User: The target is the alpha-macroglobulin receptor-binding domain-containing protein from Ixodidae.

Target sequence: METHLTFQDTVLGLQALAAFATFVSKDPVDITVKVDGNGISESYNLKEDTKLVVQEKKVVRLPNKLTSEATGPGCALVSTTLKYNVHAASKSEGFELTATPSQEATDCSDLKLNISIRYDGKKPSNMAVLELKLLSGYVPDENHIYSLYRGKDVKLKRHEVEKNQVNFYFEEITSENKRFDVRLHREFAIEDAKPATVKVYDYYEQENSNSVPYSLVVPC

Starting nanobody, numbered sequentially along the chain: QVQLQESGGGLVQSGGSLRLSCAASRNIRLFKAIGWYRQAPGNQRELVASISYDGDTDYVDSVKGRFTISRDIAENTVYLQMNSLNPEDTAVYYCKGERYYSGEEYDYWGKGTQVTVSS

Model: Every structure and every change in binding here comes from prediction, not measurement.

User: What do R99G and Y100H do in the nanobody's CDR3?

Model: This mutant is predicted to bind worse than the starting design, which remains the incumbent. R99 forms a salt bridge with target E187, and Y100 rests against the target's helical Y146. Glycine cannot keep that bridge, but the mutant has no reliable pose to show which mutation matters.

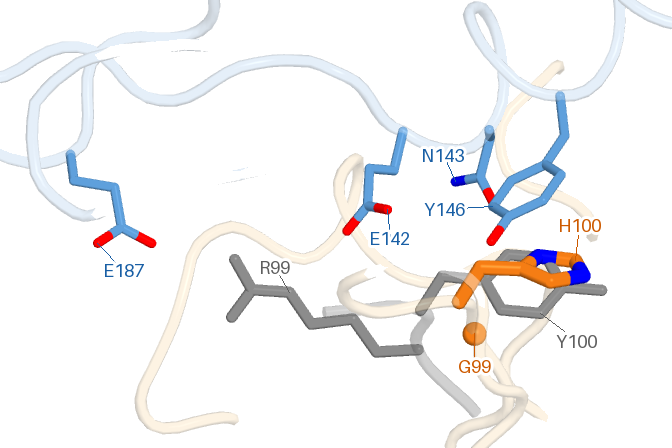
R99G and Y100H near target E142, Y146 and E187, with old side chains gray, new ones orange and target residues blue. These views use one predicted model apiece and draw its polar contacts as dashes; the text follows the consensus of the predictions, so the two can differ.

User: What about R99Y with G103F?

Model: Predicted affinity decreases. Tyrosine removes the charge facing target E187, while phenylalanine replaces a CDR3 glycine whose backbone hydrogen-bonds to target E142. Crowding against the helix is plausible, though the new contacts are uncertain.

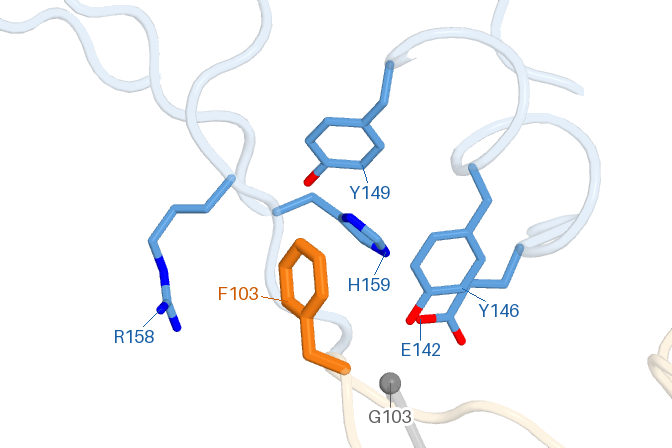
G103F beside target E142, Y146 and Y149.

User: And N27G with G103D?

Model: The pair gives a poorer predicted binder, with no dependable placement. In CDR1, N27 only grazes the target around D110 and H185. Aspartate at binder position 103 might repel target E142, but its effect cannot be separated from that of N27G.

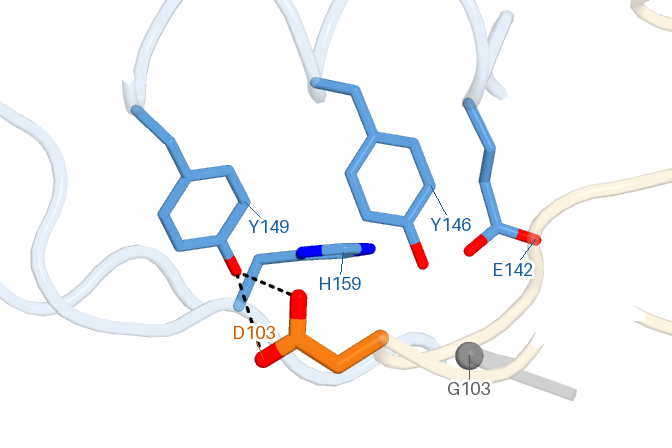
G103D beside target E142, Y146 and H159.

User: How do L30I and Y101D fare?

Model: They are predicted to bind worse. L30 in CDR1 nestles against target V139, H185 and E187, whereas Y101 in CDR3 just brushes target E142. Isoleucine branches closer to the backbone and may fit less well, although neither new residue can be placed reliably.

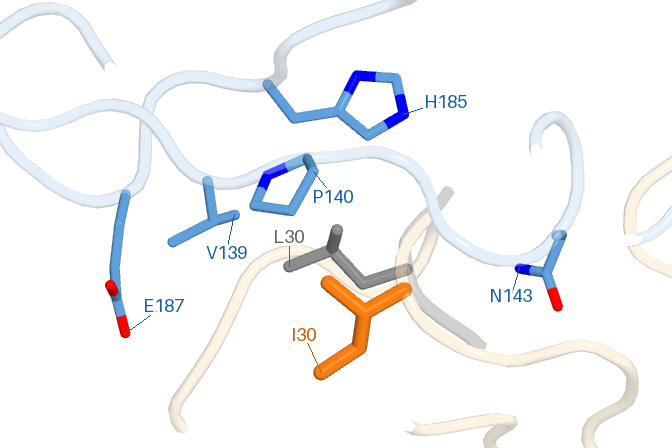
L30I among target V139, N143, H185 and E187.

User: What does Y101E do alone?

Model: Predicted affinity increases greatly, and this mutant becomes the incumbent. Like the tyrosine, E101 hardly meets target E142. Elsewhere, binder L30 trades target V139 for D141, and binder R29 and F31 lose backbone hydrogen bonds to target N143. These contacts do not explain the gain.

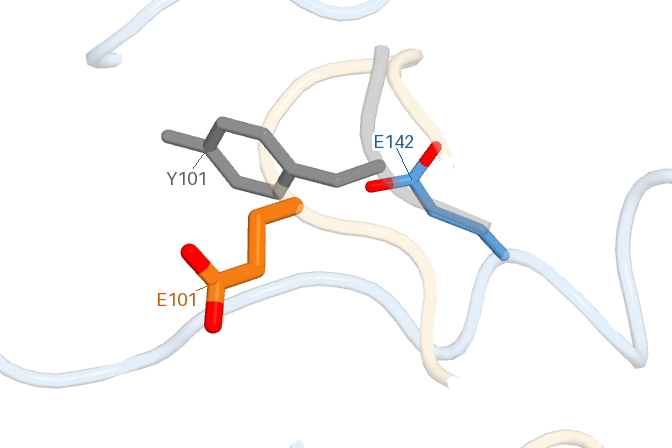
Y101E next to target E142.

User: What happens with Y53N and G103R?

Model: The mutant is a far poorer predicted binder than the incumbent. Y53 in CDR2 hydrogen-bonds to target D141 and lies against both it and N143. Asparagine may be too short to do the same, and arginine may be too bulky for position 103, but no trustworthy pose settles this.

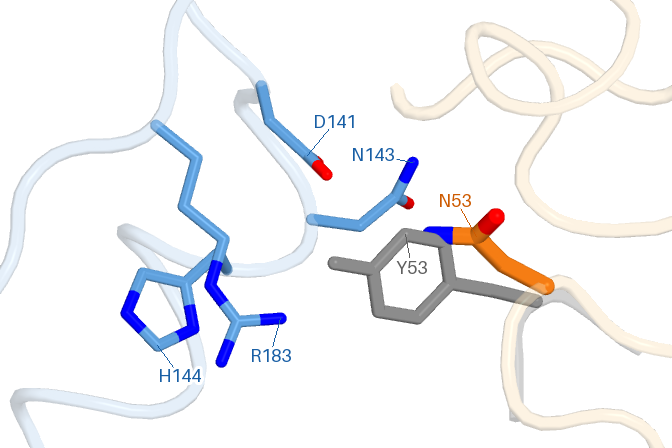
Y53N, overlaid on the incumbent's pose, near target D141, N143 and H144.

User: And Y53F with Y100S?

Model: Predicted affinity falls sharply, and the binding geometry is unresolved. F53 lacks the hydroxyl to bond with target D141, and S100 lacks the ring that now covers target E142, N143 and Y146. Either loss could be responsible.

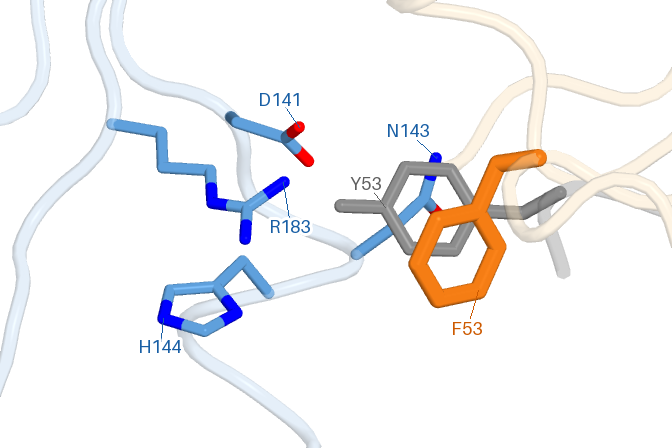
Y53F near target D141, N143 and R183.

User: What about F31Y in CDR1?

Model: It is predicted to bind much worse. F31 only skims target N143, while Y31 makes a backbone hydrogen bond to it. Binder N27 also gains a hydrogen bond to target D110, and binder L30 shifts from target D141 back to V139. The contacts offer no clear cause, and show that added hydrogen bonds need not mean improvement.

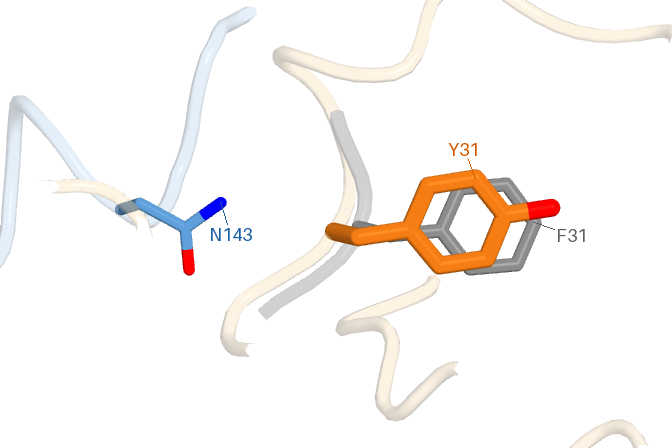
F31Y next to target N143.

User: How does N27H with Y100R compare?

Model: Predicted affinity decreases. H27 turns a glancing contact into packing against target D110 and H185, with a hydrogen bond to D110. R100 hydrogen-bonds to target Y146 and still leans on it, but gives up packing against E142 and N143.

Binder residues 29 to 31 regain their starting contacts with target N143 and V139, leaving D141. Meanwhile, R29 loses its salt bridge to target D110, and G103 its backbone bond to target E142. The losses may outweigh the gains.

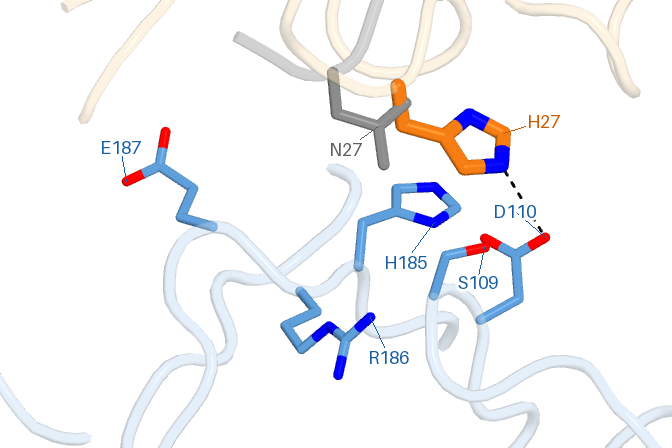
N27H among target D110, H185 and E187.

User: What do R29Y and G103S do?

Model: They make a much poorer predicted binder, whose pose is uncertain. Tyrosine cannot replace the salt bridge from R29 to target D110, and serine may disturb the backbone approach to target E142.

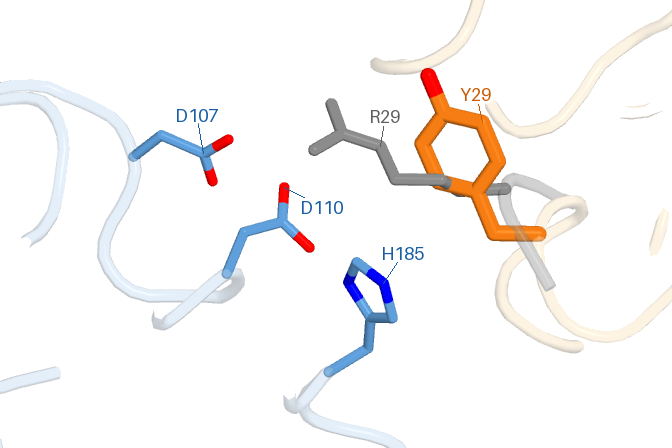
R29Y, overlaid on the incumbent's pose, near target D107, D110 and H185.

User: And L30R alone?

Model: Predicted affinity drops steeply. L30 sits against target D141, H185 and E187, with its backbone bonded to N143. The mutant has no convincing placement, suggesting that a long, charged side chain suits this spot poorly despite the nearby acids.

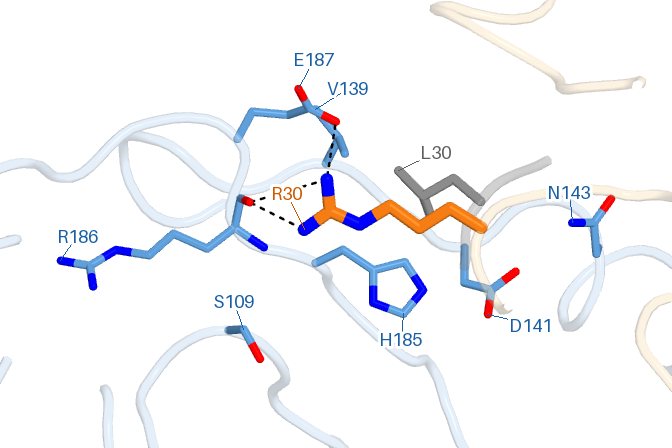
L30R among target V139, D141, H185 and E187.

User: What about R29K with L30Y?

Model: This mutant is predicted to bind better and becomes the incumbent, carrying E101 along. K29 preserves the salt bridge to target D110. Y30 keeps the packing against target D141 and H185 and the backbone bond to N143, loses the packing against E187, and adds a hydrogen bond to D110. A ring with a polar tip may suit this polar surface, though the two mutations share the credit.

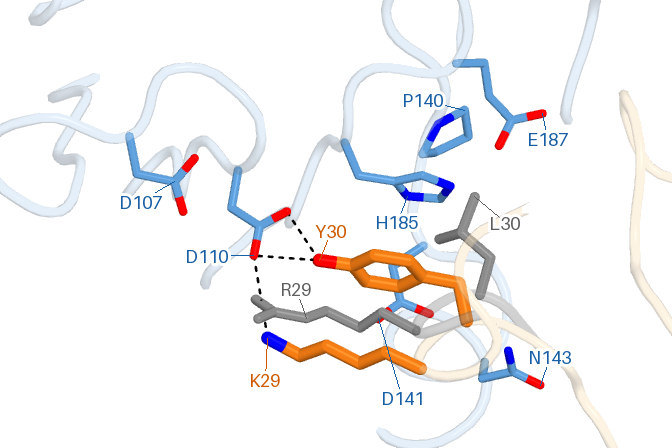
R29K and L30Y near target D110, D141, N143 and H185.

User: How do Y100D and E101L fare?

Model: The result is a far poorer predicted binder, without a reliable pose. E101 has little contact to lose, but Y100 spans target E142, N143 and Y146. Aspartate there removes the ring and could repel target E142, although leucine may also contribute.

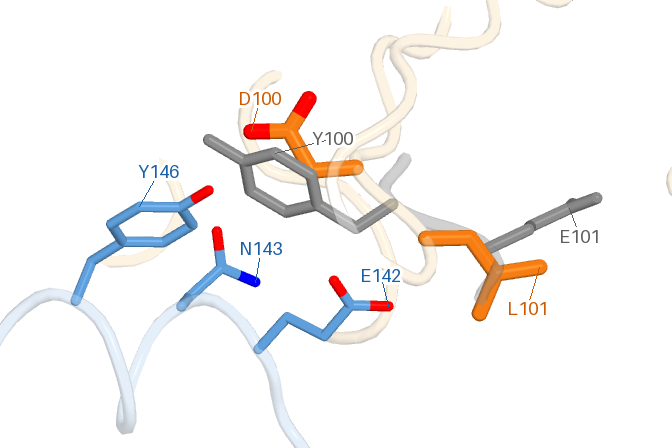
Y100D and E101L, overlaid on the incumbent's pose, beside target E142, N143 and Y146.

User: What happens with R26K and E101Y?

Model: Predicted affinity increases, so both mutations enter the incumbent. R26 in CDR1 only brushes target E187 and F188, whereas K26 lies against E187, forms a salt bridge with it and hydrogen-bonds to its backbone. The restored Y101 also packs against target E187, instead of grazing E142. Since this reverses an earlier favorable mutation, the best residue at 101 may depend on its surroundings, or K26 may supply the gain.

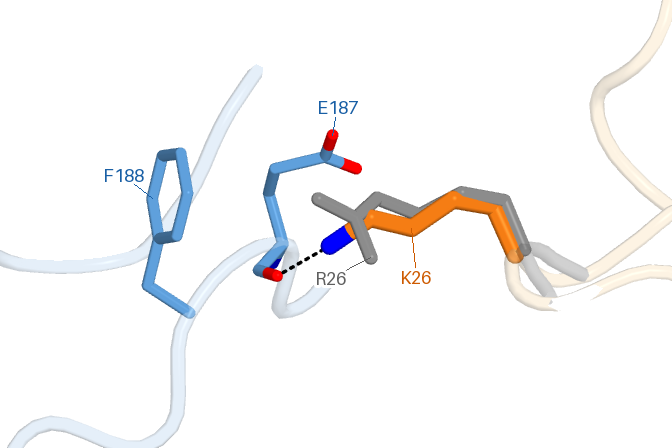
R26K beside target E187 and F188.

User: And K32S with G103A?

Model: That mutant is predicted to bind far worse, and its contacts are unresolved. K32 in CDR1 scarcely reaches target N143, while the G103 backbone bonds to target E142. Even a methyl group might disrupt that approach, but losing the lysine's charge could matter too.

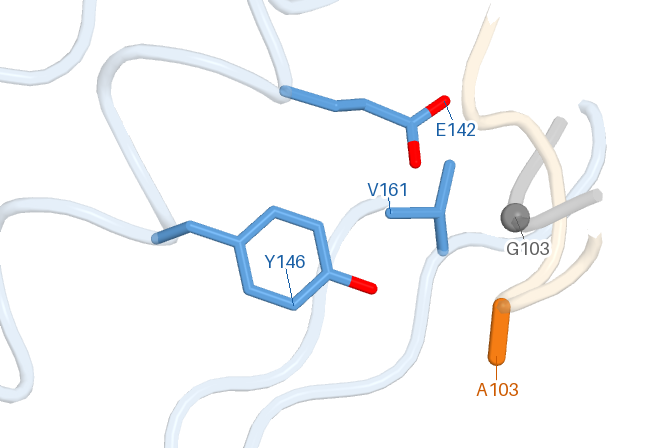
G103A, overlaid on the incumbent's pose, near target E142, Y146 and V161.

User: What about R99G with Y100R?

Model: Predicted affinity decreases greatly. The mutations remove the arginine paired with target E187 and the ring lying on the target helix. An arginine one position along apparently cannot compensate, though there is no dependable pose to inspect.

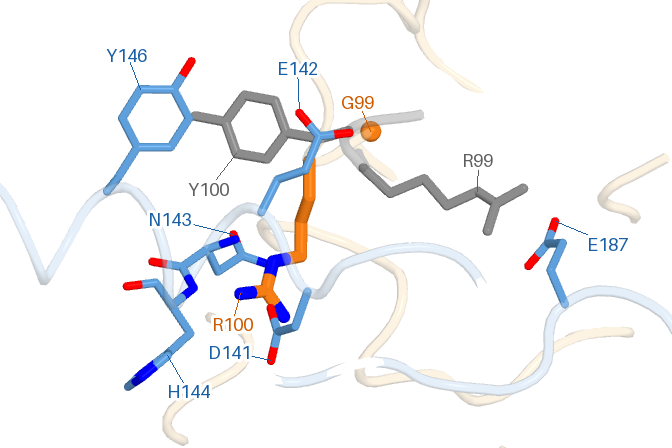
R99G and Y100R, overlaid on the incumbent's pose, near target E142, N143, Y146 and E187.

User: Which design is best overall?

Model: The incumbent with R26K, R29K and L30Y, which is predicted to bind far better than the start and has a confidently modelled interface. Position 101 is back to its original tyrosine.

Final sequence: QVQLQESGGGLVQSGGSLRLSCAASKNIKYFKAIGWYRQAPGNQRELVASISYDGDTDYVDSVKGRFTISRDIAENTVYLQMNSLNPEDTAVYYCKGERYYSGEEYDYWGKGTQVTVSS

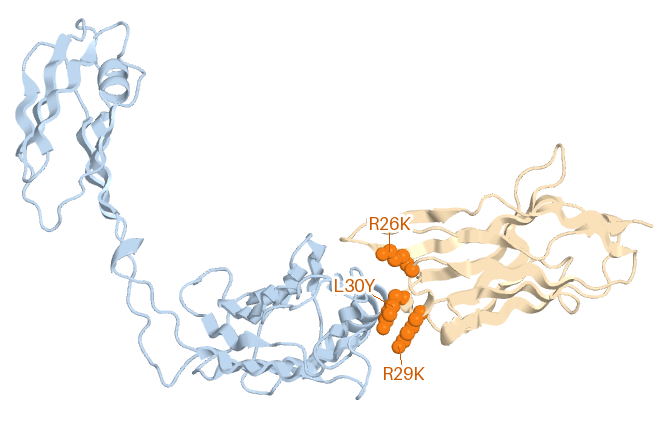
The whole final complex, with the target pale blue, the nanobody pale orange and the side chains of R26K, R29K and L30Y as orange spheres.

User: What does this target want from a binder?

Model: The predictions favor positive charges placed against its acids: binder K26 and R99 at target E187, and binder K29 at target D110. They also favor tyrosines that combine packing with hydrogen bonding, with Y30 reaching target D110, D141 and H185, and Y53 meeting target D141 and N143.

Along the target helix, the favored arrangement is a ring at binder position 100, with the backbones of S102 and G103 bonded to target E142. Binder position 101 can hold glutamate or tyrosine, apparently depending on context.

The clearest things to avoid are L30R and F31Y, each strongly unfavorable alone. Every mutant replacing Y53, R99, Y100 or G103 is also a poorer predicted binder. Those mutations always come in pairs, so keeping these residues is prudent, although none is shown to be essential by itself.